Target, a YbgA family protein from Clostridium thailandense: MIDKAERKRIEEEWAKYKYCIMERSYKFYKEISKSLSHSNISYEQFIGQINQFMSIKTDKSQILNTIYHVWGYFKKIASEEEKKQVLILINKYKNNQCSEREIKTLLYQYALKYNVTYLINSYYFNK

Starting binder, a 125-residue nanobody (VHH): QVQLVETGGGLVQTGGSLRLSCKASGRTDDILIVGWFRQAPGKERDFVAKINIVLEETTYADSVKGRFTISRDNASNMVYLLMNNLKPEDTAVYYCAASEFVYLYGLSPEDYDYWGQGTQVTVSS

Predicted complex (target, then binder):
């Protein structure tokens, strides 16, 4: 059984990786999330899983799904104009008219504007 | 997990209106899509409408465009299907469905993780 400090370290690091994992595989995101709820894996085992799953290439459907989940942080606080901007970029991305990076840049700007610390600290925006 | 309960079905005359409600409860934080399907006797479940609940983007089957409206109440985890100008061909059991993943099309029952038990809509001539 791992101690409280190791558990806290794992949970903090998972919060930073979870959207990186999600855009690679929603299935693996759910598996890791469930595993952390039900088992006492060590930090070394946890990082091993993260490294394995971070090697998976993203694809368009997983990227879009993750964008929708991240947008969920803003749905109750963003203006109608900000929502329209995100929808425009999502539609452009679906049509190969903009990059994932453009959408992530806009989402990071909203995270800063609304002080959504969970997203500000996420590795999802590191590129 | 997630539980979905439909209400608002019933008997209505051709040309009439009916509003279905879907209440989601349980672990709903990861739900992105709520949709309605319908199943007429002897038929497969057919797509009716869906809403992306974080962006309120809606999609309708061609057979219901302009007559049906899907909407969401932000405060209550309720999704509604307002059905106007009902026709006998709209008679079916209507199912609420939900997904944690936005599929490109999302028009097949296989794209949905959770289902309600259904509510009967009967449109008499």
């Amino acid at each position: 059984m791992i101690d409280k400090a190791e558990r806290k370290r794992i949970e903090e690091e998972w919060a930073k990786y979870k959207y990186c994992i999600m855009e690679r595989s929603y299935k693996f995101y759910k598996e890791i999330s469930k595993s952390l709820s039900h088992s006492n894996i060590s930090y070394e085992q946890f990082i091993g899983q993260i490294n394995q799953f971070m090697s998976i290439k993203t694809d368009k459907s997983q990227i879009l799904n993750t964008i929708y989940h991240v947008w969920g942080y803003f749905k109750k606080i963003a203006s109608e104009e900000e929502k329209k901007q995100v929808l425009i970029l999502i539609n452009k991305y679906k049509n190969n008219q903009c990059s994932e990076r453009e959408i992530k840049t806009l989402l990071y700007q909203y995270a800063l504007k609304y002080n959504v610390t969970y997203l500000i600290n996420s590795y999802y925006f590191n590129k | 997990q997630v539980q979905l309960v439909e209400t608002g079905g019933g008997l209505v005359q051709t040309g009439g209106s009916l509003r279905l409600s879907c209440k989601a409860s349980g672990r709903t934080d990861d739900i992105l899509i709520v949709g309605w399907f319908r199943q007429a006797p002897g038929k497969e479940r057919d797509f009716v409408a869906k809403i992306n609940i974080v962006l309120e983007e809606t999609t309708y089957a061609d057979s219901v465009k302009g007559r049906f409206t899907i909407s969401r109440d932000n405060a209550s985890n309720m999704v509604y299907l307002l059905m106007n100008n009902l026709k006998p061909e709209d008679t079916a059991v209507y199912y609420c469905a939900a997904s944690e993943f936005v599929y490109l099309y999302g028009l097949s029952p296989e794209d949905y993780d959770y289902w309600g038990q259904g509510t009967q809509v009967t449109v008499s001539s």

The site lay on target helices. It included aromatic residues (Y26, Y68, H69, W71), polar ones (S61, Q62, N65), aliphatic ones (L64, V86, L87, I90) and lysines (K30, K75, K83). Numbering runs sequentially along each chain and follows no antibody scheme. All structures and binding effects described here were predicted by computation, not measured at the bench. Each design was built on the current lead, initially the starting nanobody.

Design 1 made the substitution E56Q in CDR2, and the predicted effect was negative. Binder E56 had formed a salt bridge with target K83. Glutamine is similar in size but neutral, and with it the model found no reliable placement for the nanobody, which suggested that negative charge near this lysine was useful. E56 was retained.

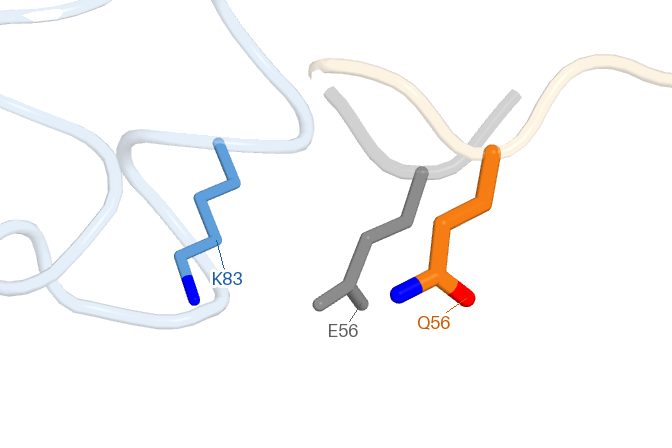
Binder E56Q beside target K83, with the old side chain in gray, the new one in orange and the target residue in blue. Dashes in these pictures mark polar contacts in a single prediction; the description keeps to bonds found in a majority of the models.

Design 2, N52L in CDR2, outperformed the starting nanobody in silico and became the current lead. Both asparagine and leucine rested against target Y68. The partner was unchanged, so the gain probably came from covering an aromatic ring with a nonpolar side chain instead of a polar amide.

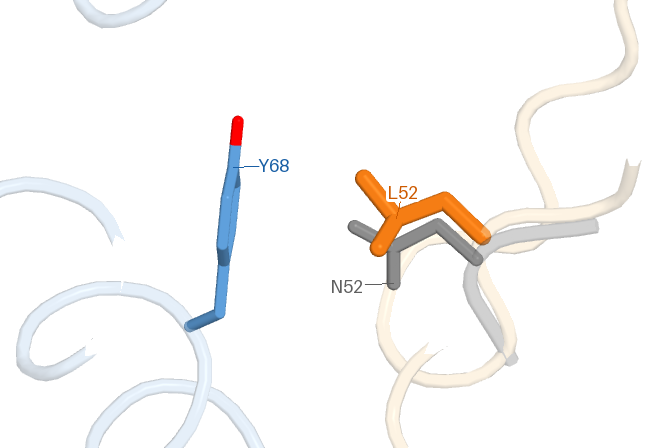
Binder N52L next to target Y68.

Design 3 changed the same position with L52H, and predicted binding was far weaker. Leucine had lain against target Y68, whereas the histidine variant gave no trustworthy complex. A rigid, polar ring may have fitted this spot poorly. L52 stayed.

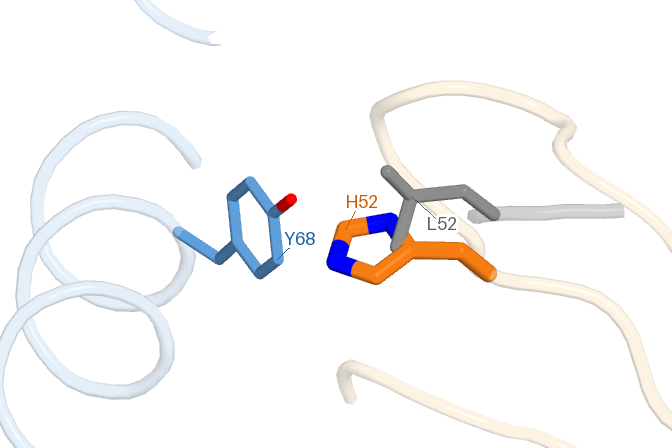
Binder L52H and target Y68.

Design 4 combined V54I in CDR2 with V102L in CDR3 and was much less likely to bind, by the model. Binder V54 had touched target Y68, W71 and K75, with a backbone hydrogen bond to W71. Binder V102 had touched Y68 and made a backbone hydrogen bond to target N65. With both enlarged, the binding mode became uncertain. Crowding around Y68 was plausible, but neither substitution could be singled out, and both were dropped.

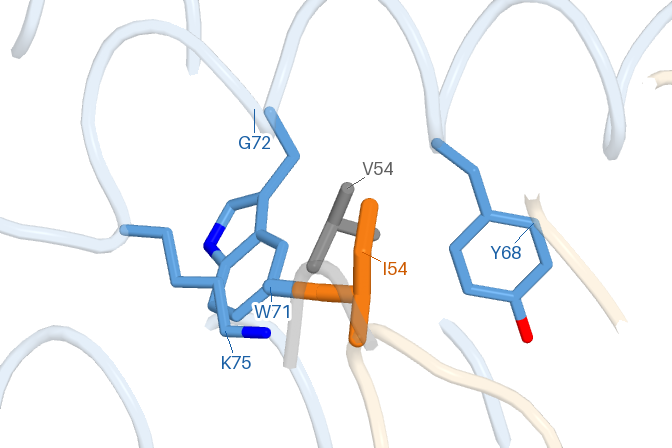
Binder V54I among target Y68, W71, G72 and K75.

Design 5 introduced L32S in CDR1, with a strongly negative predicted effect. Binder L32 had sat against the rings of target Y68 and H69. Serine is short and polar and probably could not cover them, and the model no longer settled on a bound arrangement. The current lead stood.

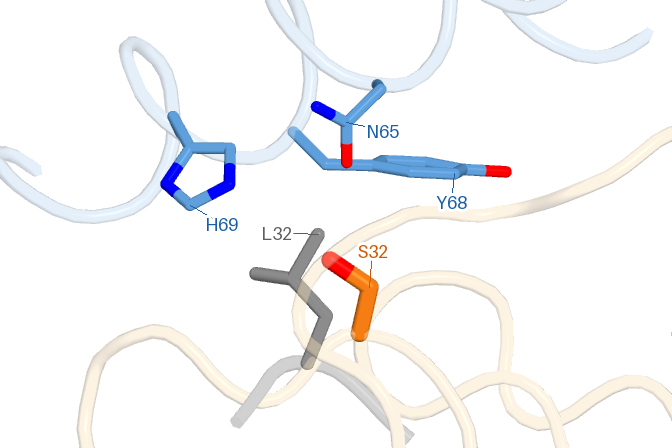
Binder L32S near target N65, Y68 and H69.

Design 6, V54G in CDR2, left predicted binding about the same and was not adopted. Glycine gave up the valine's packing against target Y68, W71 and K75 but kept the backbone hydrogen bond to W71, so the main chain seemed to matter more here than the side chain. The salt bridge from binder E56 to target K83 also disappeared, a sign that this pairing was not indispensable in every setting.

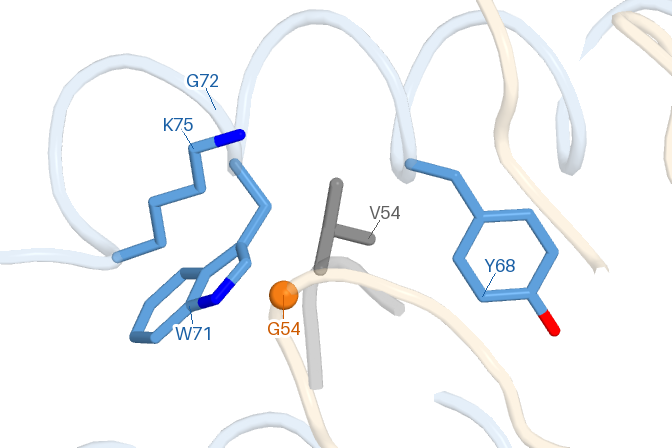
Binder V54G with target Y68, W71, G72 and K75.

Design 7 carried L32V in CDR1, L55P in CDR2 and E100L in CDR3, and it underperformed badly in silico. Binder L32 had contacted target Y68 and H69, and binder L55 had contacted target Y68, W71 and L87. Binder E100 had leaned on and hydrogen-bonded to target Y26, formed a salt bridge with K30 and made a backbone hydrogen bond to H69. No dependable complex emerged. A shorter side chain, a constrained backbone and a lost charge could each have contributed, and none was kept.

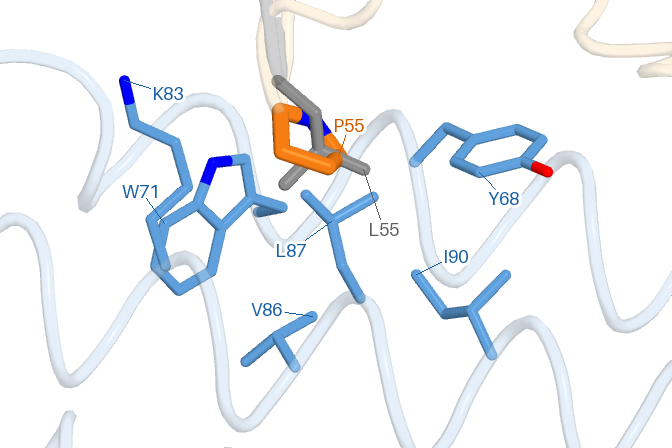
Binder L55P, laid onto the earlier design's pose, with target Y68, W71, K83, V86, L87 and I90.

Design 8 made L32P in CDR1, and predicted binding was again much weaker. The leucine's contacts with target Y68 and H69 gave way to an unresolved interface. Proline lacks leucine's reach and may also have bent the loop. Together with the serine result, this pointed to a need for nonpolar bulk, and L32 remained.

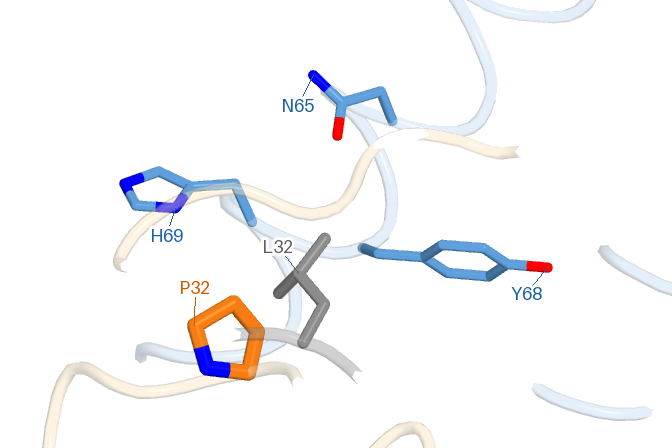
Binder L32P alongside target N65, Y68 and H69.

Design 9, Y103G in CDR3, was more likely to bind, by the model, and became the current lead. The tyrosine had made no consistent contact with the target. Glycine just grazed target S61, L64, N65 and Y68, and neighbouring binder L104 gained a contact with target K60. Removing a bulky ring may have let the loop settle closer to the helix.

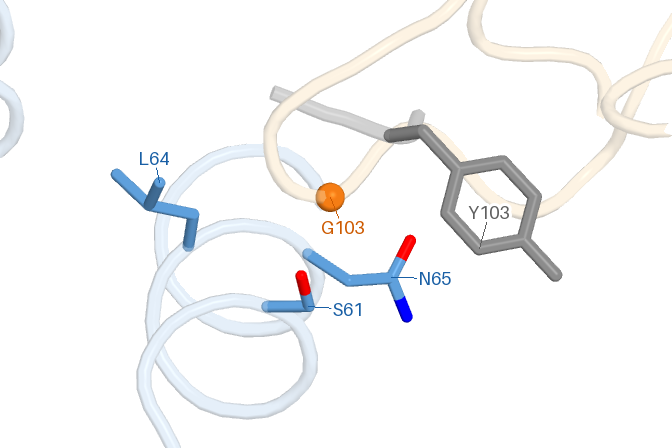
Binder Y103G beside target S61, L64 and N65.

Design 10 paired E56D in CDR2 with V102G in CDR3. The predicted effect was positive, and both were carried forward. The shorter aspartate preserved the salt bridge with target K83, while glycine preserved the backbone hydrogen bond to target N65 but lost the valine's contact with Y68. Binder E57 also stopped packing against target L87, as did binder L104 against target K60. These losses did not explain the gain, nor could it be assigned to either substitution.

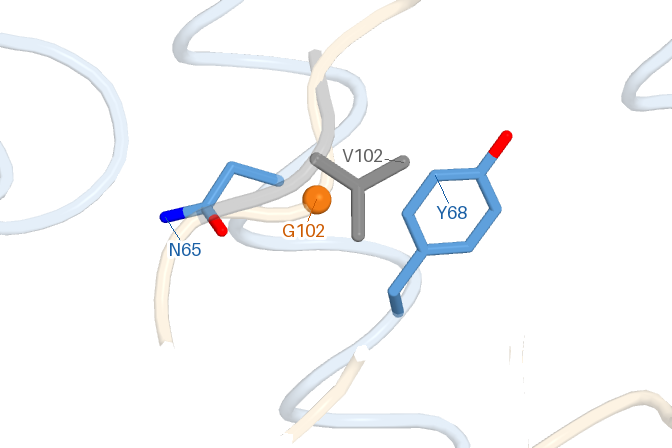
Binder V102G with target N65 and Y68.

Design 11 made D111E in CDR3, and predicted binding was stronger, so it took over as the current lead. Neither acid maintained contact with the target. The substitution lengthened the side chain by one methylene without changing its charge, and the contacts offered no reason for the improvement.

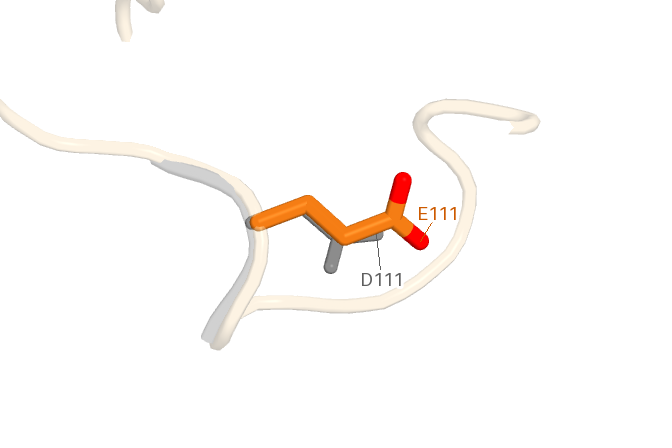
Binder D111E, with no target residue close enough to draw.

Design 12, with I53T in CDR2 and E111Q in CDR3, underperformed in silico. Neither position engaged the target consistently before or after. Lost hydrophobic character at 53 or lost charge at 111 might have altered the loops indirectly, but the cause remained open. I53 and E111 were kept.

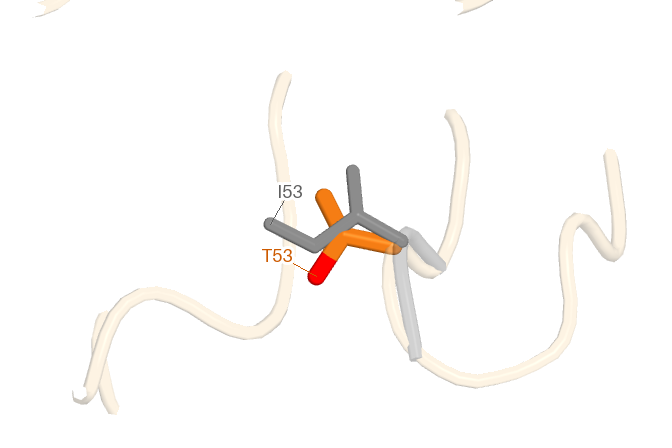
Binder I53T, with no target residue within drawing range.

Design 13 placed G102F and G103Y in CDR3 and was less likely to bind, by the model. Binder F102 kept the backbone hydrogen bond to target N65 and added contact with Y68. Binder Y103 pressed against target S61 and L64, where glycine had only brushed those residues and N65. Added packing therefore did not ensure a better prediction, perhaps because the rings hindered a loop shape that glycine allowed. Both glycines stayed.

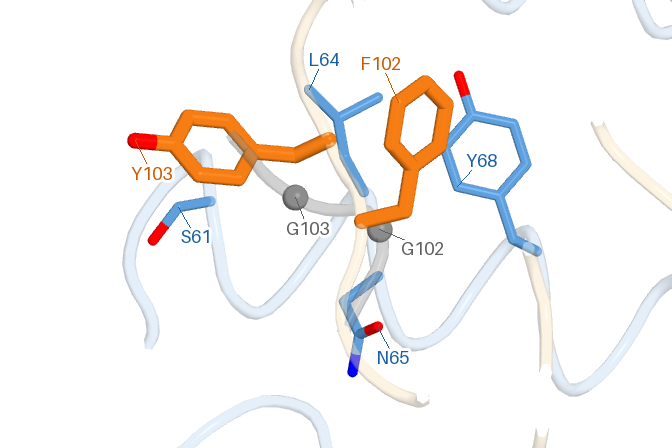
Binder G102F and G103Y with target S61, L64, N65 and Y68.

Design 14 made L107E in CDR3, and the predicted effect was roughly neutral. Neither leucine nor glutamate had a lasting contact with the target, which may be why such a large chemical change was tolerated. The current lead kept L107.

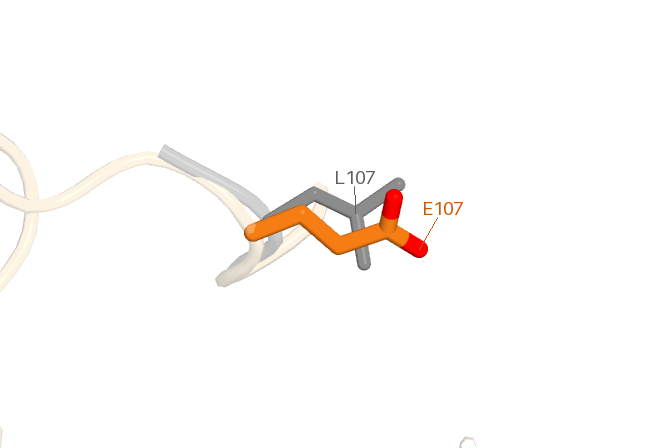
Binder L107E, with no target residue near enough to show.

Design 15 brought together E57I in CDR2 and Y105R and G106N in CDR3. It outperformed the current lead in silico and replaced it. Binder E57 had only skimmed target L87, N91 and K94, whereas isoleucine nestled against L87, and binder V54 also picked up a contact with target G72. Positions 105 and 106 had no regular target partner in either form. The nonpolar pairing with L87 was a plausible source of the gain, although no design tested it alone.

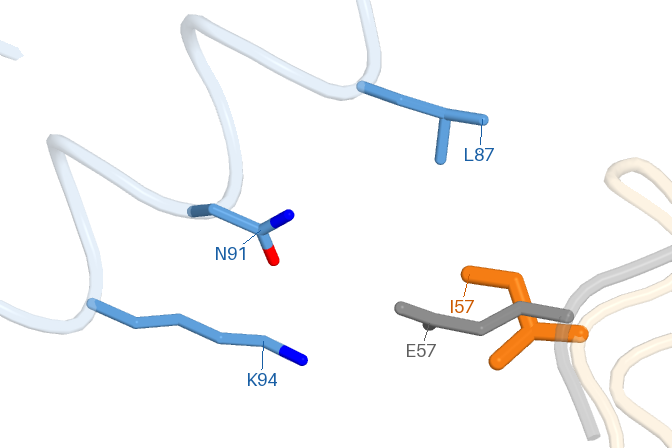
Binder E57I near target L87, N91 and K94.

Design 16 combined V54Y in CDR2 with G102V in CDR3, and predicted binding was far weaker. Tyrosine kept the backbone hydrogen bond to target W71 and the contacts with G72 and K75, but lost the valine's packing against Y68 and W71. Binder V102 kept the backbone hydrogen bond to target N65 and regained contact with Y68. The tyrosine may have been too large for its position, though the two effects were not separated. Neither substitution was adopted.

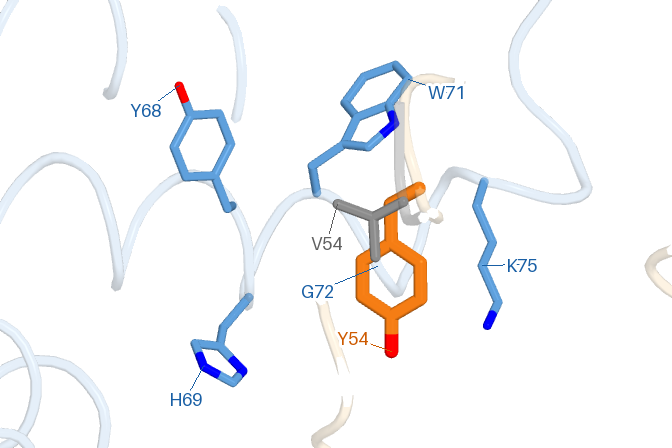
Binder V54Y among target Y68, H69, W71, G72 and K75.

Design 15 was the best overall, with a confidently modelled interface and far stronger predicted binding than the starting nanobody. It carried N52L, E56D, E57I, V102G, Y103G, Y105R, G106N and D111E.

Its sequence was: QVQLVETGGGLVQTGGSLRLSCKASGRTDDILIVGWFRQAPGKERDFVAKILIVLDITTYADSVKGRFTISRDNASNMVYLLMNNLKPEDTAVYYCAASEFGGLRNLSPEEYDYWGQGTQVTVSS

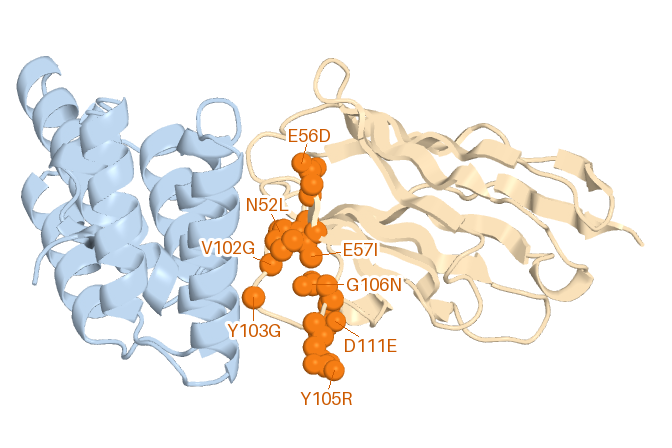
The whole final complex, with the target in pale blue, the binder in pale orange and side chains that differ from the start as orange spheres.

For this target, the predictions favored aliphatic side chains gathered around Y68 and its neighbours. Binder L32 covered target Y68 and H69, binder L52 met Y68, and binder V54 and L55 spanned Y68 and W71. Binder L55 and I57 extended this nonpolar surface to target L87. The leucines at 32 and 52 had the clearest support from single substitutions, while position 54 accepted valine or glycine with its backbone hydrogen bond intact.

Around that core, the favored design set acids against lysines: binder D56 against target K83, and binder D30 and E100 against target K30. In CDR3, E100 also hydrogen-bonded to target Y26 and H69, and the aromatic F101 lay against target Y26, S61, Q62 and N65, although D30 and F101 were never varied. The predictions preferred a pair of glycines at 102 and 103, with the backbone of 102 bonded to target N65.

The model disfavored serine or proline at binder position 32, polar side chains at 52 and a neutral amide at 56. It also disfavored combinations that enlarged 54 and 102 together or put aromatic rings at both 102 and 103, even when those rings added contact with the target.